Side-chain replacements in a minibinder against CheW

Our target is the purine-binding chemotaxis protein CheW from Gemmatimonadota, or possibly one domain of it. The site is made mostly of strands, with nonpolar side chains lying among acidic and basic ones. Every structure and outcome we discuss is a computed prediction, and none has been measured.

Here is the target sequence: MSGGEDLQLVVFRVGDQDFALEISQVERILRYEAPVGLPNSPDFLEGFMAHADGMVPVVDLRRRMALDATVDDDTRTMIVEAAEQRIGVVVDRVLEVIRVDVAAIVAPPPLVRGLAAAYIAGMVTYDDTAIVILNAGKFFTTSEQVLLAEVGADE

And here is the starting binder, a helical protein of 64 residues: RRHRRRMRRIRREIFAAMQEFYEEHHPSLAEFERKMRELARRAGVRDLRELGWDAEELYRLLRQ

The predicted pose of the binder on its target:
Amino acid sequence: MSGGEDLQLVVFRVGDQDFALEISQVERILRYEAPVGLPNSPDFLEGFMAHADGMVPVVDLRRRMALDATVDDDTRTMIVEAAEQRIGVVVDRVLEVIRVDVAAIVAPPPLVRGLAAAYIAGMVTYDDTAIVILNAGKFFTTSEQVLLAEVGADE
Amino acid sequence: RRHRRRMRRIRREIFAAMQEFYEEHHPSLAEFERKMRELARRAGVRDLRELGWDAEELYRLLRQ
Repeated sequence: MSGGEDLQLVVFRVGDQDFALEISQVERILRYEAPVGLPNSPDFLEGFMAHADGMVPVVDLRRRMALDATVDDDTRTMIVEAAEQRIGVVVDRVLEVIRVDVAAIVAPPPLVRGLAAAYIAGMVTYDDTAIVILNAGKFFTTSEQVLLAEVGADE
Repeated sequence: RRHRRRMRRIRREIFAAMQEFYEEHHPSLAEFERKMRELARRAGVRDLRELGWDAEELYRLLRQ
């Protein structure tokens, strides 16, 4: 039984670094399926995938971090929901769900593995492992959001 | 410290097994919960809250 305020985190790996999202931001963890490319899709998208009642844009965090994006049996796509966005997020594997004390979360350094600080909500050390907590509401920059709206308006 | 590392290893192993179990069997919630309790018992987990999640939360995440 946890005392005080805590968070549940879905912990996943990209490259040699563990990351997390708050569990309320993760709708599903699915086996990887290659997204469907659409004409005129922005370069930052891997494509789109069918989920529930529509098509969900897919980004690959490994590619965003300029890492190897080879797909294997452990590769997973998380369906992430934040700020009225539903996004498929490809990672090397999903490791666990943990509970951490909010007081243990510290401010991140300005830059982590090529991700700008805007993508990072904080960091926590859990059993001697550093875990970078991401901000699901910031997976797309303002300019990327404009490009996504243009794809939806164009054919 | 040694207990925390063992528990983390157990959490990860059970998480991976439950992912595989769902993907192979598409169980009901009741079947999923029974499997989770079986794996926890075999791993020597005394308090299921040490896993950091409950069966319903994990089921929601893992169902396809």

The binder's first helix runs from the target's acidic Asp18, Glu96 and Asp127, past Val94 and Leu95, to the basic Arg31 and Arg76. Its third helix and tail lie along the target strand around Ile29. Each variant is made from the best design so far, the incumbent, and is compared with it.

We begin with binder Gly52 to Leu, in a loop where the glycine backbone hydrogen bonds to target Gln8. Predicted affinity falls, and glycine stays. The leucine finds no lasting contact, so the loop may need a shape that glycine adopts more easily.

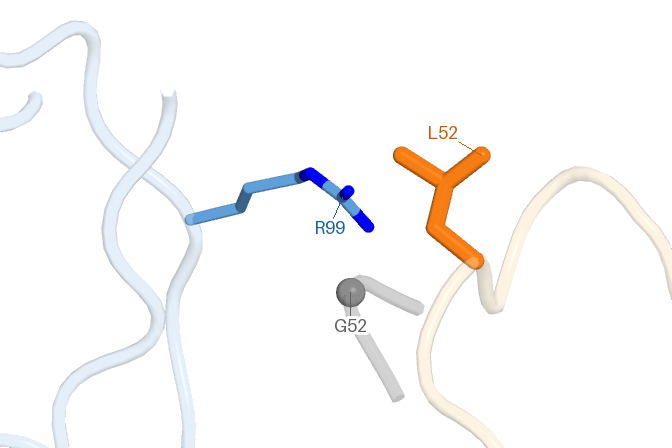
Binder Gly52 to Leu near target Arg99, with the old residue in gray, the new in orange and the target in blue. Here and below, any dashes link polar atoms that lie close in one sampled model; the text follows the consensus of the predictions, so the two can differ.

Now take binder Leu62 to Arg, in the third helix, where the leucine rests against target Ile29. The replacement is predicted to be damaging and is dropped. The variant cannot be placed reliably on the target, so we can only suspect that a charge suits this nonpolar spot poorly.

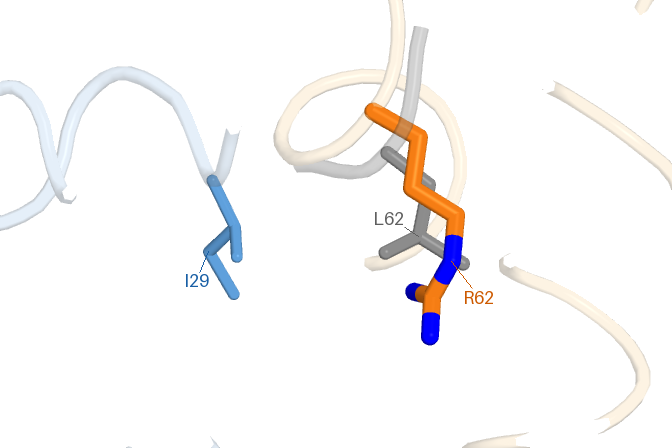
Binder Leu62 to Arg, beside target Ile29.

In the first helix, consider binder Arg8 to Lys. The arginine forms salt bridges with target Asp18 and Glu96, lies against Glu96, Tyr126 and Asp127, and hydrogen bonds to Thr129 and the Tyr126 backbone. Predicted affinity rises, and this variant becomes the incumbent. Lysine keeps only the Thr129 bond, but binder Arg11 now pairs with target Glu96 and Asp127 and trades its hydrogen bond to Tyr126 for packing. The smaller side chain may make room for its neighbour, outweighing lost links from binder Arg5 to target Asp128 and from binder Trp53 to the target's Val97 backbone.

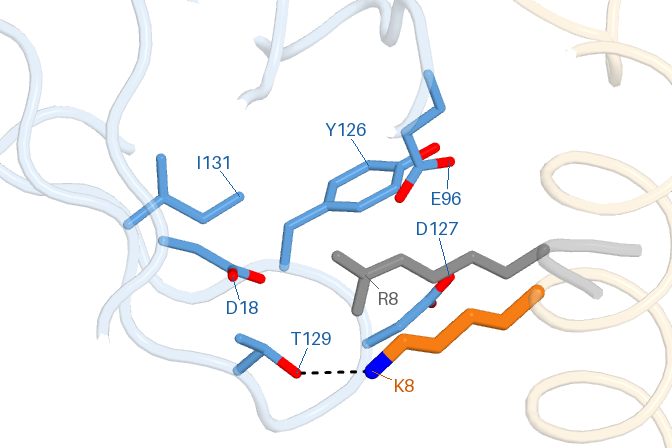
Binder Arg8 to Lys, among target Asp18, Glu96, Tyr126, Asp127 and Thr129.

Further along that helix comes binder Glu23 to Arg. The glutamate lies against target Arg31 and forms salt bridges with it and Arg76. Predicted affinity falls sharply, so we keep glutamate. The new arginine still meets target Arg31, and the likely trouble is that attraction has become repulsion.

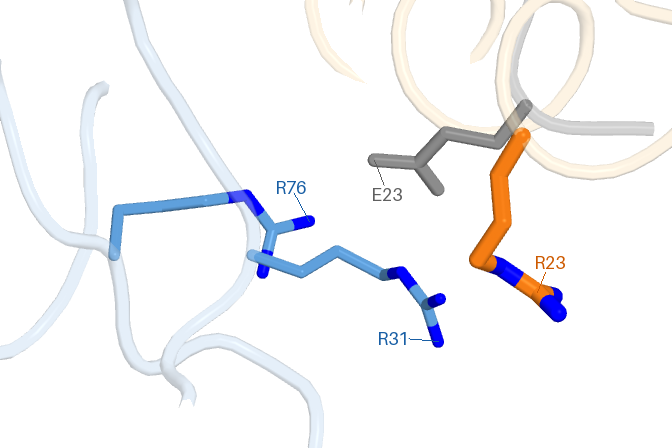
Binder Glu23 to Arg, facing target Arg31 and Arg76.

The next variant combines binder Lys8 to Leu with Glu57 to Leu, in the third helix. The old residues hydrogen bond to target Thr129 and Gln8, respectively. The pair is predicted to be very damaging and is discarded. Both bonds vanish. Binder Leu8 only grazes the target, while Leu57 settles against target Ile23, which binder Leu61 stops touching. Lost polar bonds and displaced packing could each matter, and we cannot divide the blame.

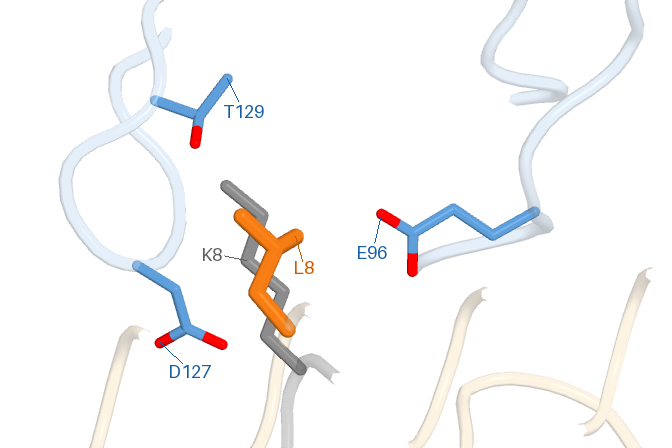
Binder Lys8 to Leu, near target Glu96, Asp127 and Thr129.

With binder Leu62 to Gln we revisit a leucine that, in the incumbent, only brushes target Ile29. Predicted affinity falls, and leucine stays. Glutamine brushes the same residue, so the contacts explain little. Since arginine also fared worse, nonpolar character may matter here, perhaps for the binder's own packing.

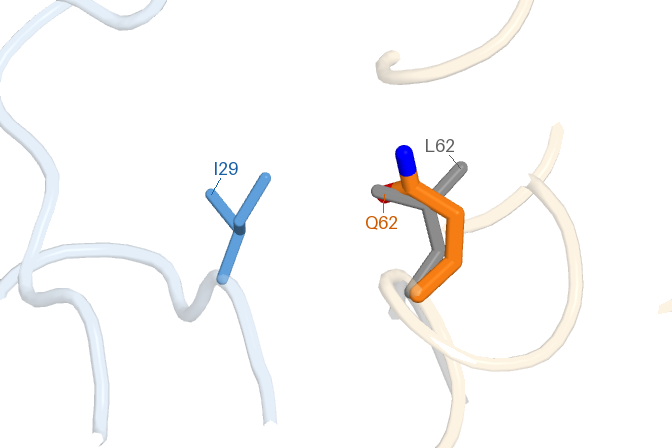
Binder Leu62 to Gln, beside target Ile29.

Nearby is binder Arg60 to Ile. The arginine hydrogen bonds to the backbone of target Val26 and sits near the like charge of target Arg28, to which its own backbone bonds. This replacement is predicted to be tolerated, with no clear gain, so the incumbent stands. Isoleucine keeps the backbone bond to Arg28, suggesting that the main chain matters more here than the side chain.

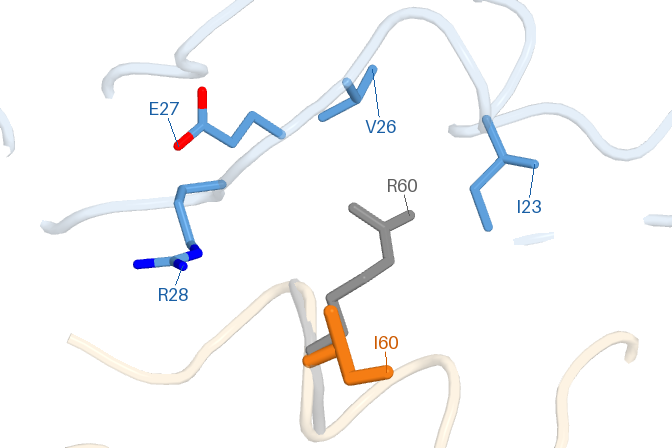
Binder Arg60 to Ile, with target Ile23, Val26, Glu27 and Arg28.

Back in the first helix, we have binder Arg11 to Thr. This arginine bridges target Glu96 and Asp127 and leans on Tyr126. Predicted affinity falls steeply, and arginine is retained. Threonine scarcely reaches Glu96, probably lacking both the length and the charge for this acidic patch. New contacts from binder Arg5 and Lys8 do not make up the loss.

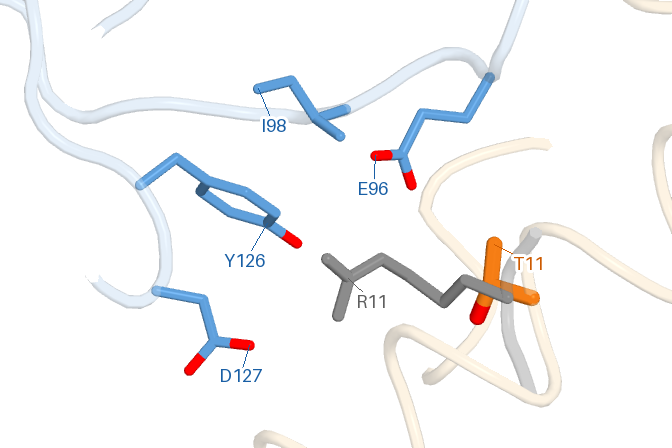
Binder Arg11 to Thr, with target Glu96, Ile98, Tyr126 and Asp127.

What about binder Leu51 to Ser, at a loop residue in light contact with target Val97? It is predicted to be damaging and is set aside. Serine only skims target Val97, Ile98, Arg99 and Tyr126, and binder Trp53 loses its packing against Val97. The leucine may help hold that tryptophan in place.

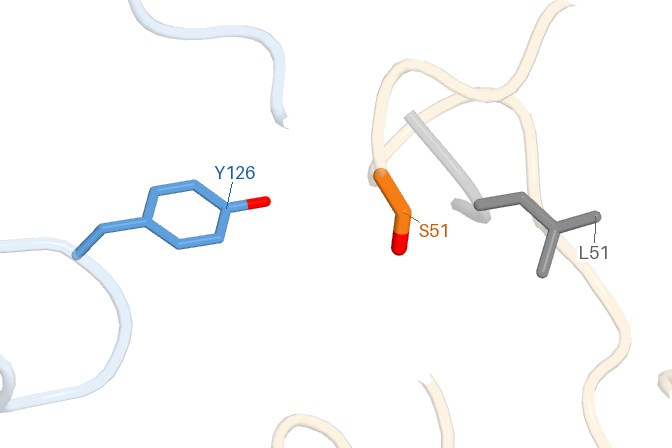
Binder Leu51 to Ser, near target Tyr126.

We turn to binder Arg12 to Gly, in the first helix. Although close to target Arg13, the arginine forms salt bridges with Asp18 and Glu96 and lies across Leu95 and Glu96. There is a large fall in predicted affinity, and the incumbent stays. No dependable bound arrangement emerges. Glycine removes the whole side chain and tends to destabilize helices, and either effect could contribute.

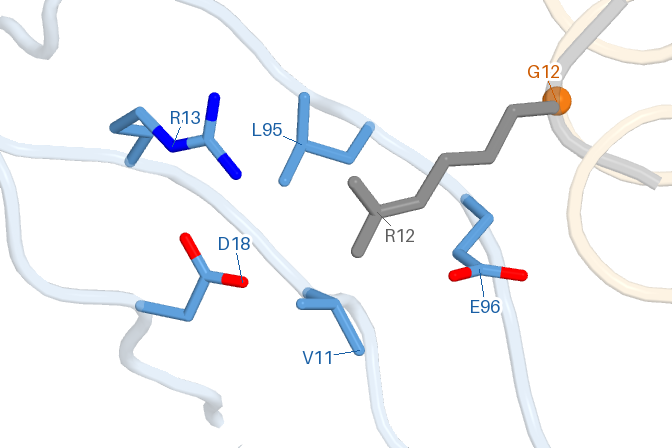
Binder Arg12 to Gly, with target Arg13, Asp18, Leu95 and Glu96.

Binder His26 to Arg changes a loop residue with no persistent target contact. It is predicted to be advantageous and joins Lys8 in the incumbent. Arginine makes no persistent contact either, so the interface does not explain the gain.

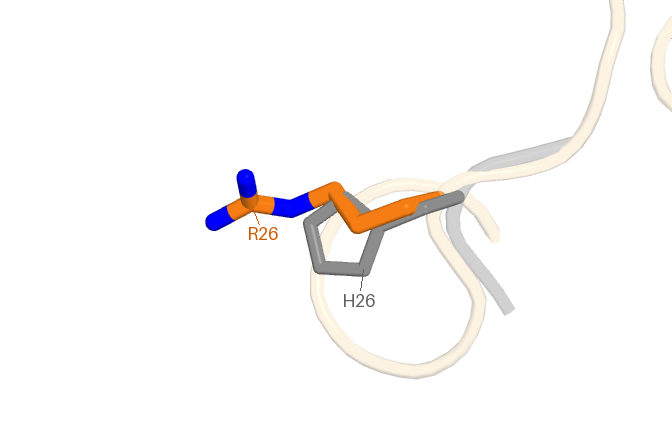
Binder His26 to Arg, with no target residue near enough to show.

Now we take binder Leu61 to Glu together with Arg63 to Ala. The leucine nestles against target Ile23, Val26 and Ile29 and bonds to Ile29 backbone to backbone. The arginine sits near target Arg28 and bonds to it through its own backbone. Predicted affinity falls a long way, and neither replacement is kept. The variant has no trustworthy placement on the target. A charge in that nonpolar patch is a plausible cause, though this pair does not isolate it.

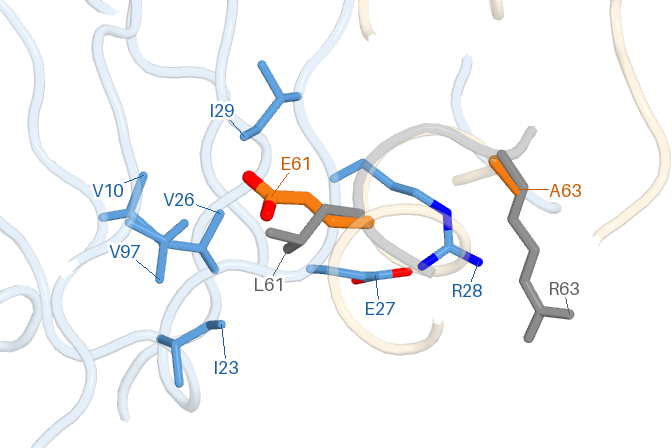
Binder Leu61 to Glu and Arg63 to Ala, laid onto the earlier design's pose, with target Ile23, Val26, Arg28 and Ile29.

Another pair is binder Gln19 to Met and Asp54 to Asn. The glutamine, in the first helix, lightly touches target Ile29, Arg76 and Val94, while the loop aspartate has no stable target partner. Predicted affinity rises, and both enter the incumbent. Methionine grazes Ile29 and Val94, asparagine remains without a partner, and binder Phe15 extends its packing to target Val97. A better nonpolar fit may help, as may removing a negative charge, but neither replacement can claim the credit alone.

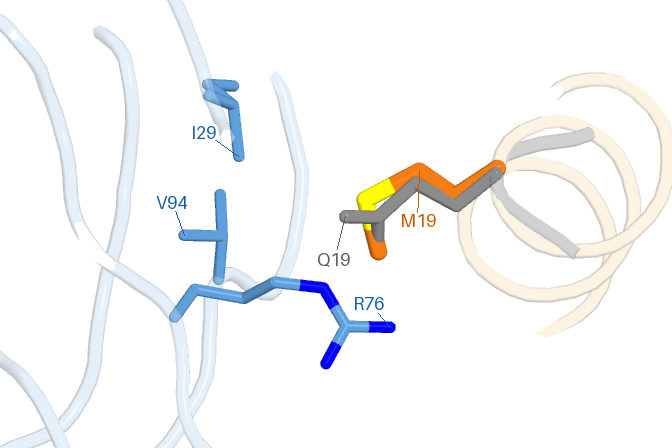
Binder Gln19 to Met, with target Ile29, Arg76 and Val94.

In the second helix, binder Ala40 to Val alters a residue that does not engage the target. The change is predicted to be damaging, so alanine remains. Valine does not engage it either, but binder Glu57 loses a salt bridge that the incumbent makes to target Arg99, while binder Trp53 and Leu62 gain contacts. Perhaps the branched side chain shifts the helices against one another.

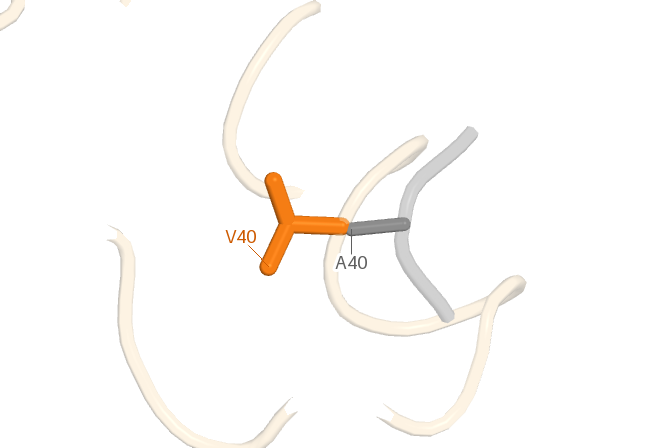
Binder Ala40 to Val, with no target residue close enough to draw.

Next is binder Met19 to Glu, where methionine lightly meets target Ile29 and Val94. Predicted affinity falls, and we keep methionine. Glutamate gains a salt bridge to target Arg76, but binder Glu23 loses its own, and binder Phe15 comes off target Val97. The new charge seems to compete for a partner already taken.

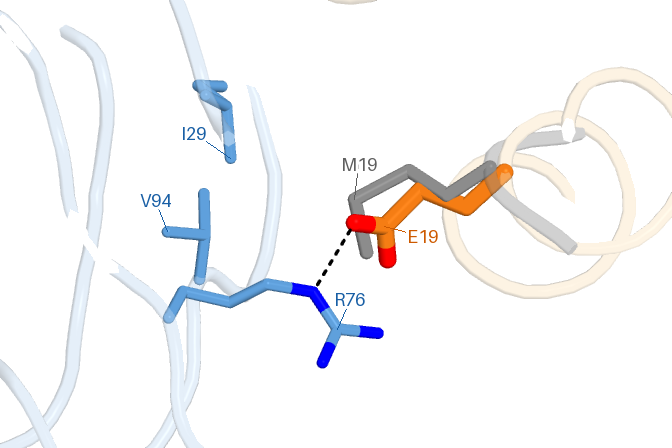
Binder Met19 to Glu, with target Ile29, Arg76 and Val94.

Binder Met36 to Gln lies in the second helix, without regular target contact. Predicted affinity is essentially unchanged, and the incumbent stands. Glutamine also finds no target partner, which may be why it matters little.

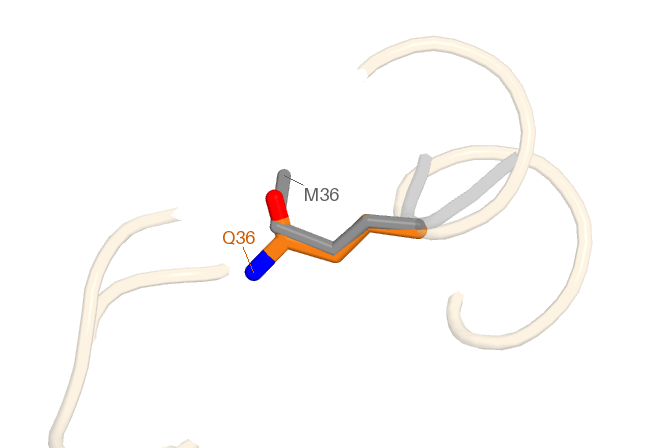
Binder Met36 to Gln, with no target residue within drawing range.

On the same helix, binder Arg42 to Glu reverses a charge that has no steady partner on the target. It is predicted to be tolerated, but brings no gain and is not adopted. Glutamate stays out of the interface too. Binder Arg60 loses its bond to target Val26 and its closeness to the charge of Arg28, apparently at little net cost.

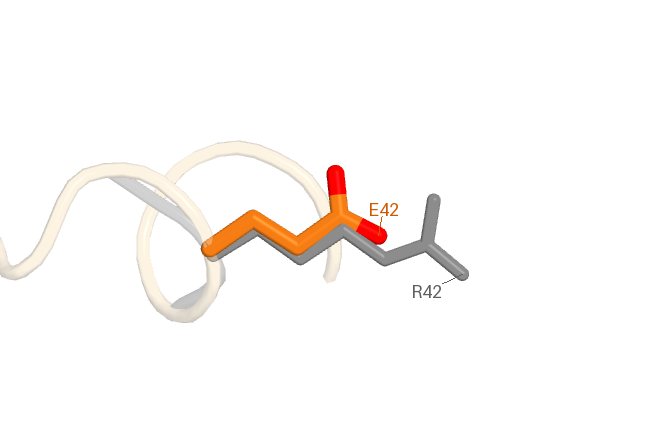
Binder Arg42 to Glu, with no target residue near enough to appear.

Consider binder Leu61 to Ile, at the leucine seated against target Ile23, Val26 and Ile29. The replacement is predicted to be severely damaging, and leucine stays. Isoleucine keeps Ile23, Ile29 and the backbone bond but loses Val26, and far away binder Arg4 comes off target Asp127. These side chains are the same size, so shape is the likely issue: isoleucine branches closer to the backbone and may fit both patch and helix less well.

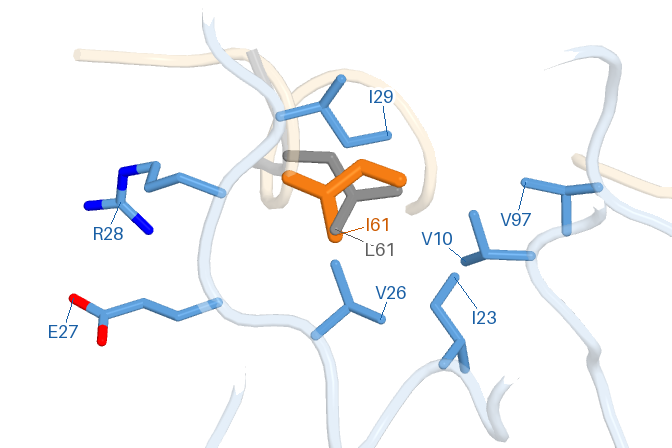
Binder Leu61 to Ile, with target Ile23, Val26, Ile29 and their neighbours.

The best design overall carries Arg8 to Lys, Gln19 to Met, His26 to Arg and Asp54 to Asn. It is predicted to be far better than the start, and its interface is modelled with confidence.

Its sequence is: RRHRRRMKRIRREIFAAMMEFYEEHRPSLAEFERKMRELARRAGVRDLRELGWNAEELYRLLRQ

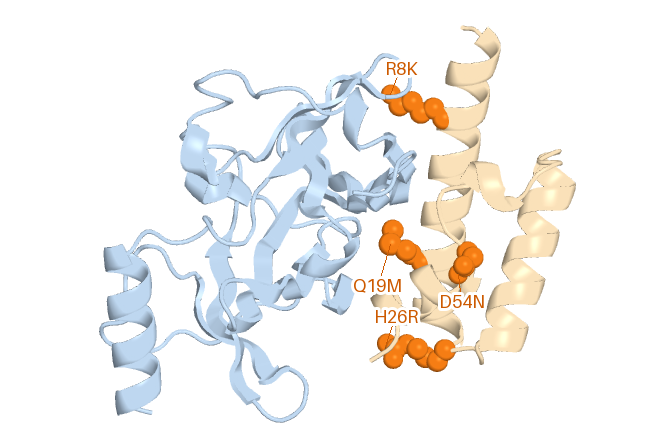
The whole final complex, with the target pale blue, the binder pale orange and the side chains that differ from the start as orange spheres.

So what does this target want? Along the binder's first helix, the predictions favor complementary charges: Arg11 and Arg12 against the target's acidic patch around Glu96, lysine rather than arginine beside them at position 8, and Glu23 against target Arg31 and Arg76. Between these, binder Phe15 covers target Val94 through Val97, and position 19 does better with methionine than glutamate. Toward the binder's other end, they favor Leu51 and Gly52 beside Trp53, leucine at 62, and especially leucine at 61 against target Ile23, Val26 and Ile29. Binder Glu57 adds polar links to target Gln8 and Arg99, though it was never changed alone, and binder Arg26 is favored without an evident contact.

The predictions leave some freedom at binder positions 36, 42 and 60. They argue against short, uncharged residues at 11 and 12, a positive charge at 23, a competing acid at 19, polar residues at 51 and 62, and side chains that branch near the backbone at 40 and 61.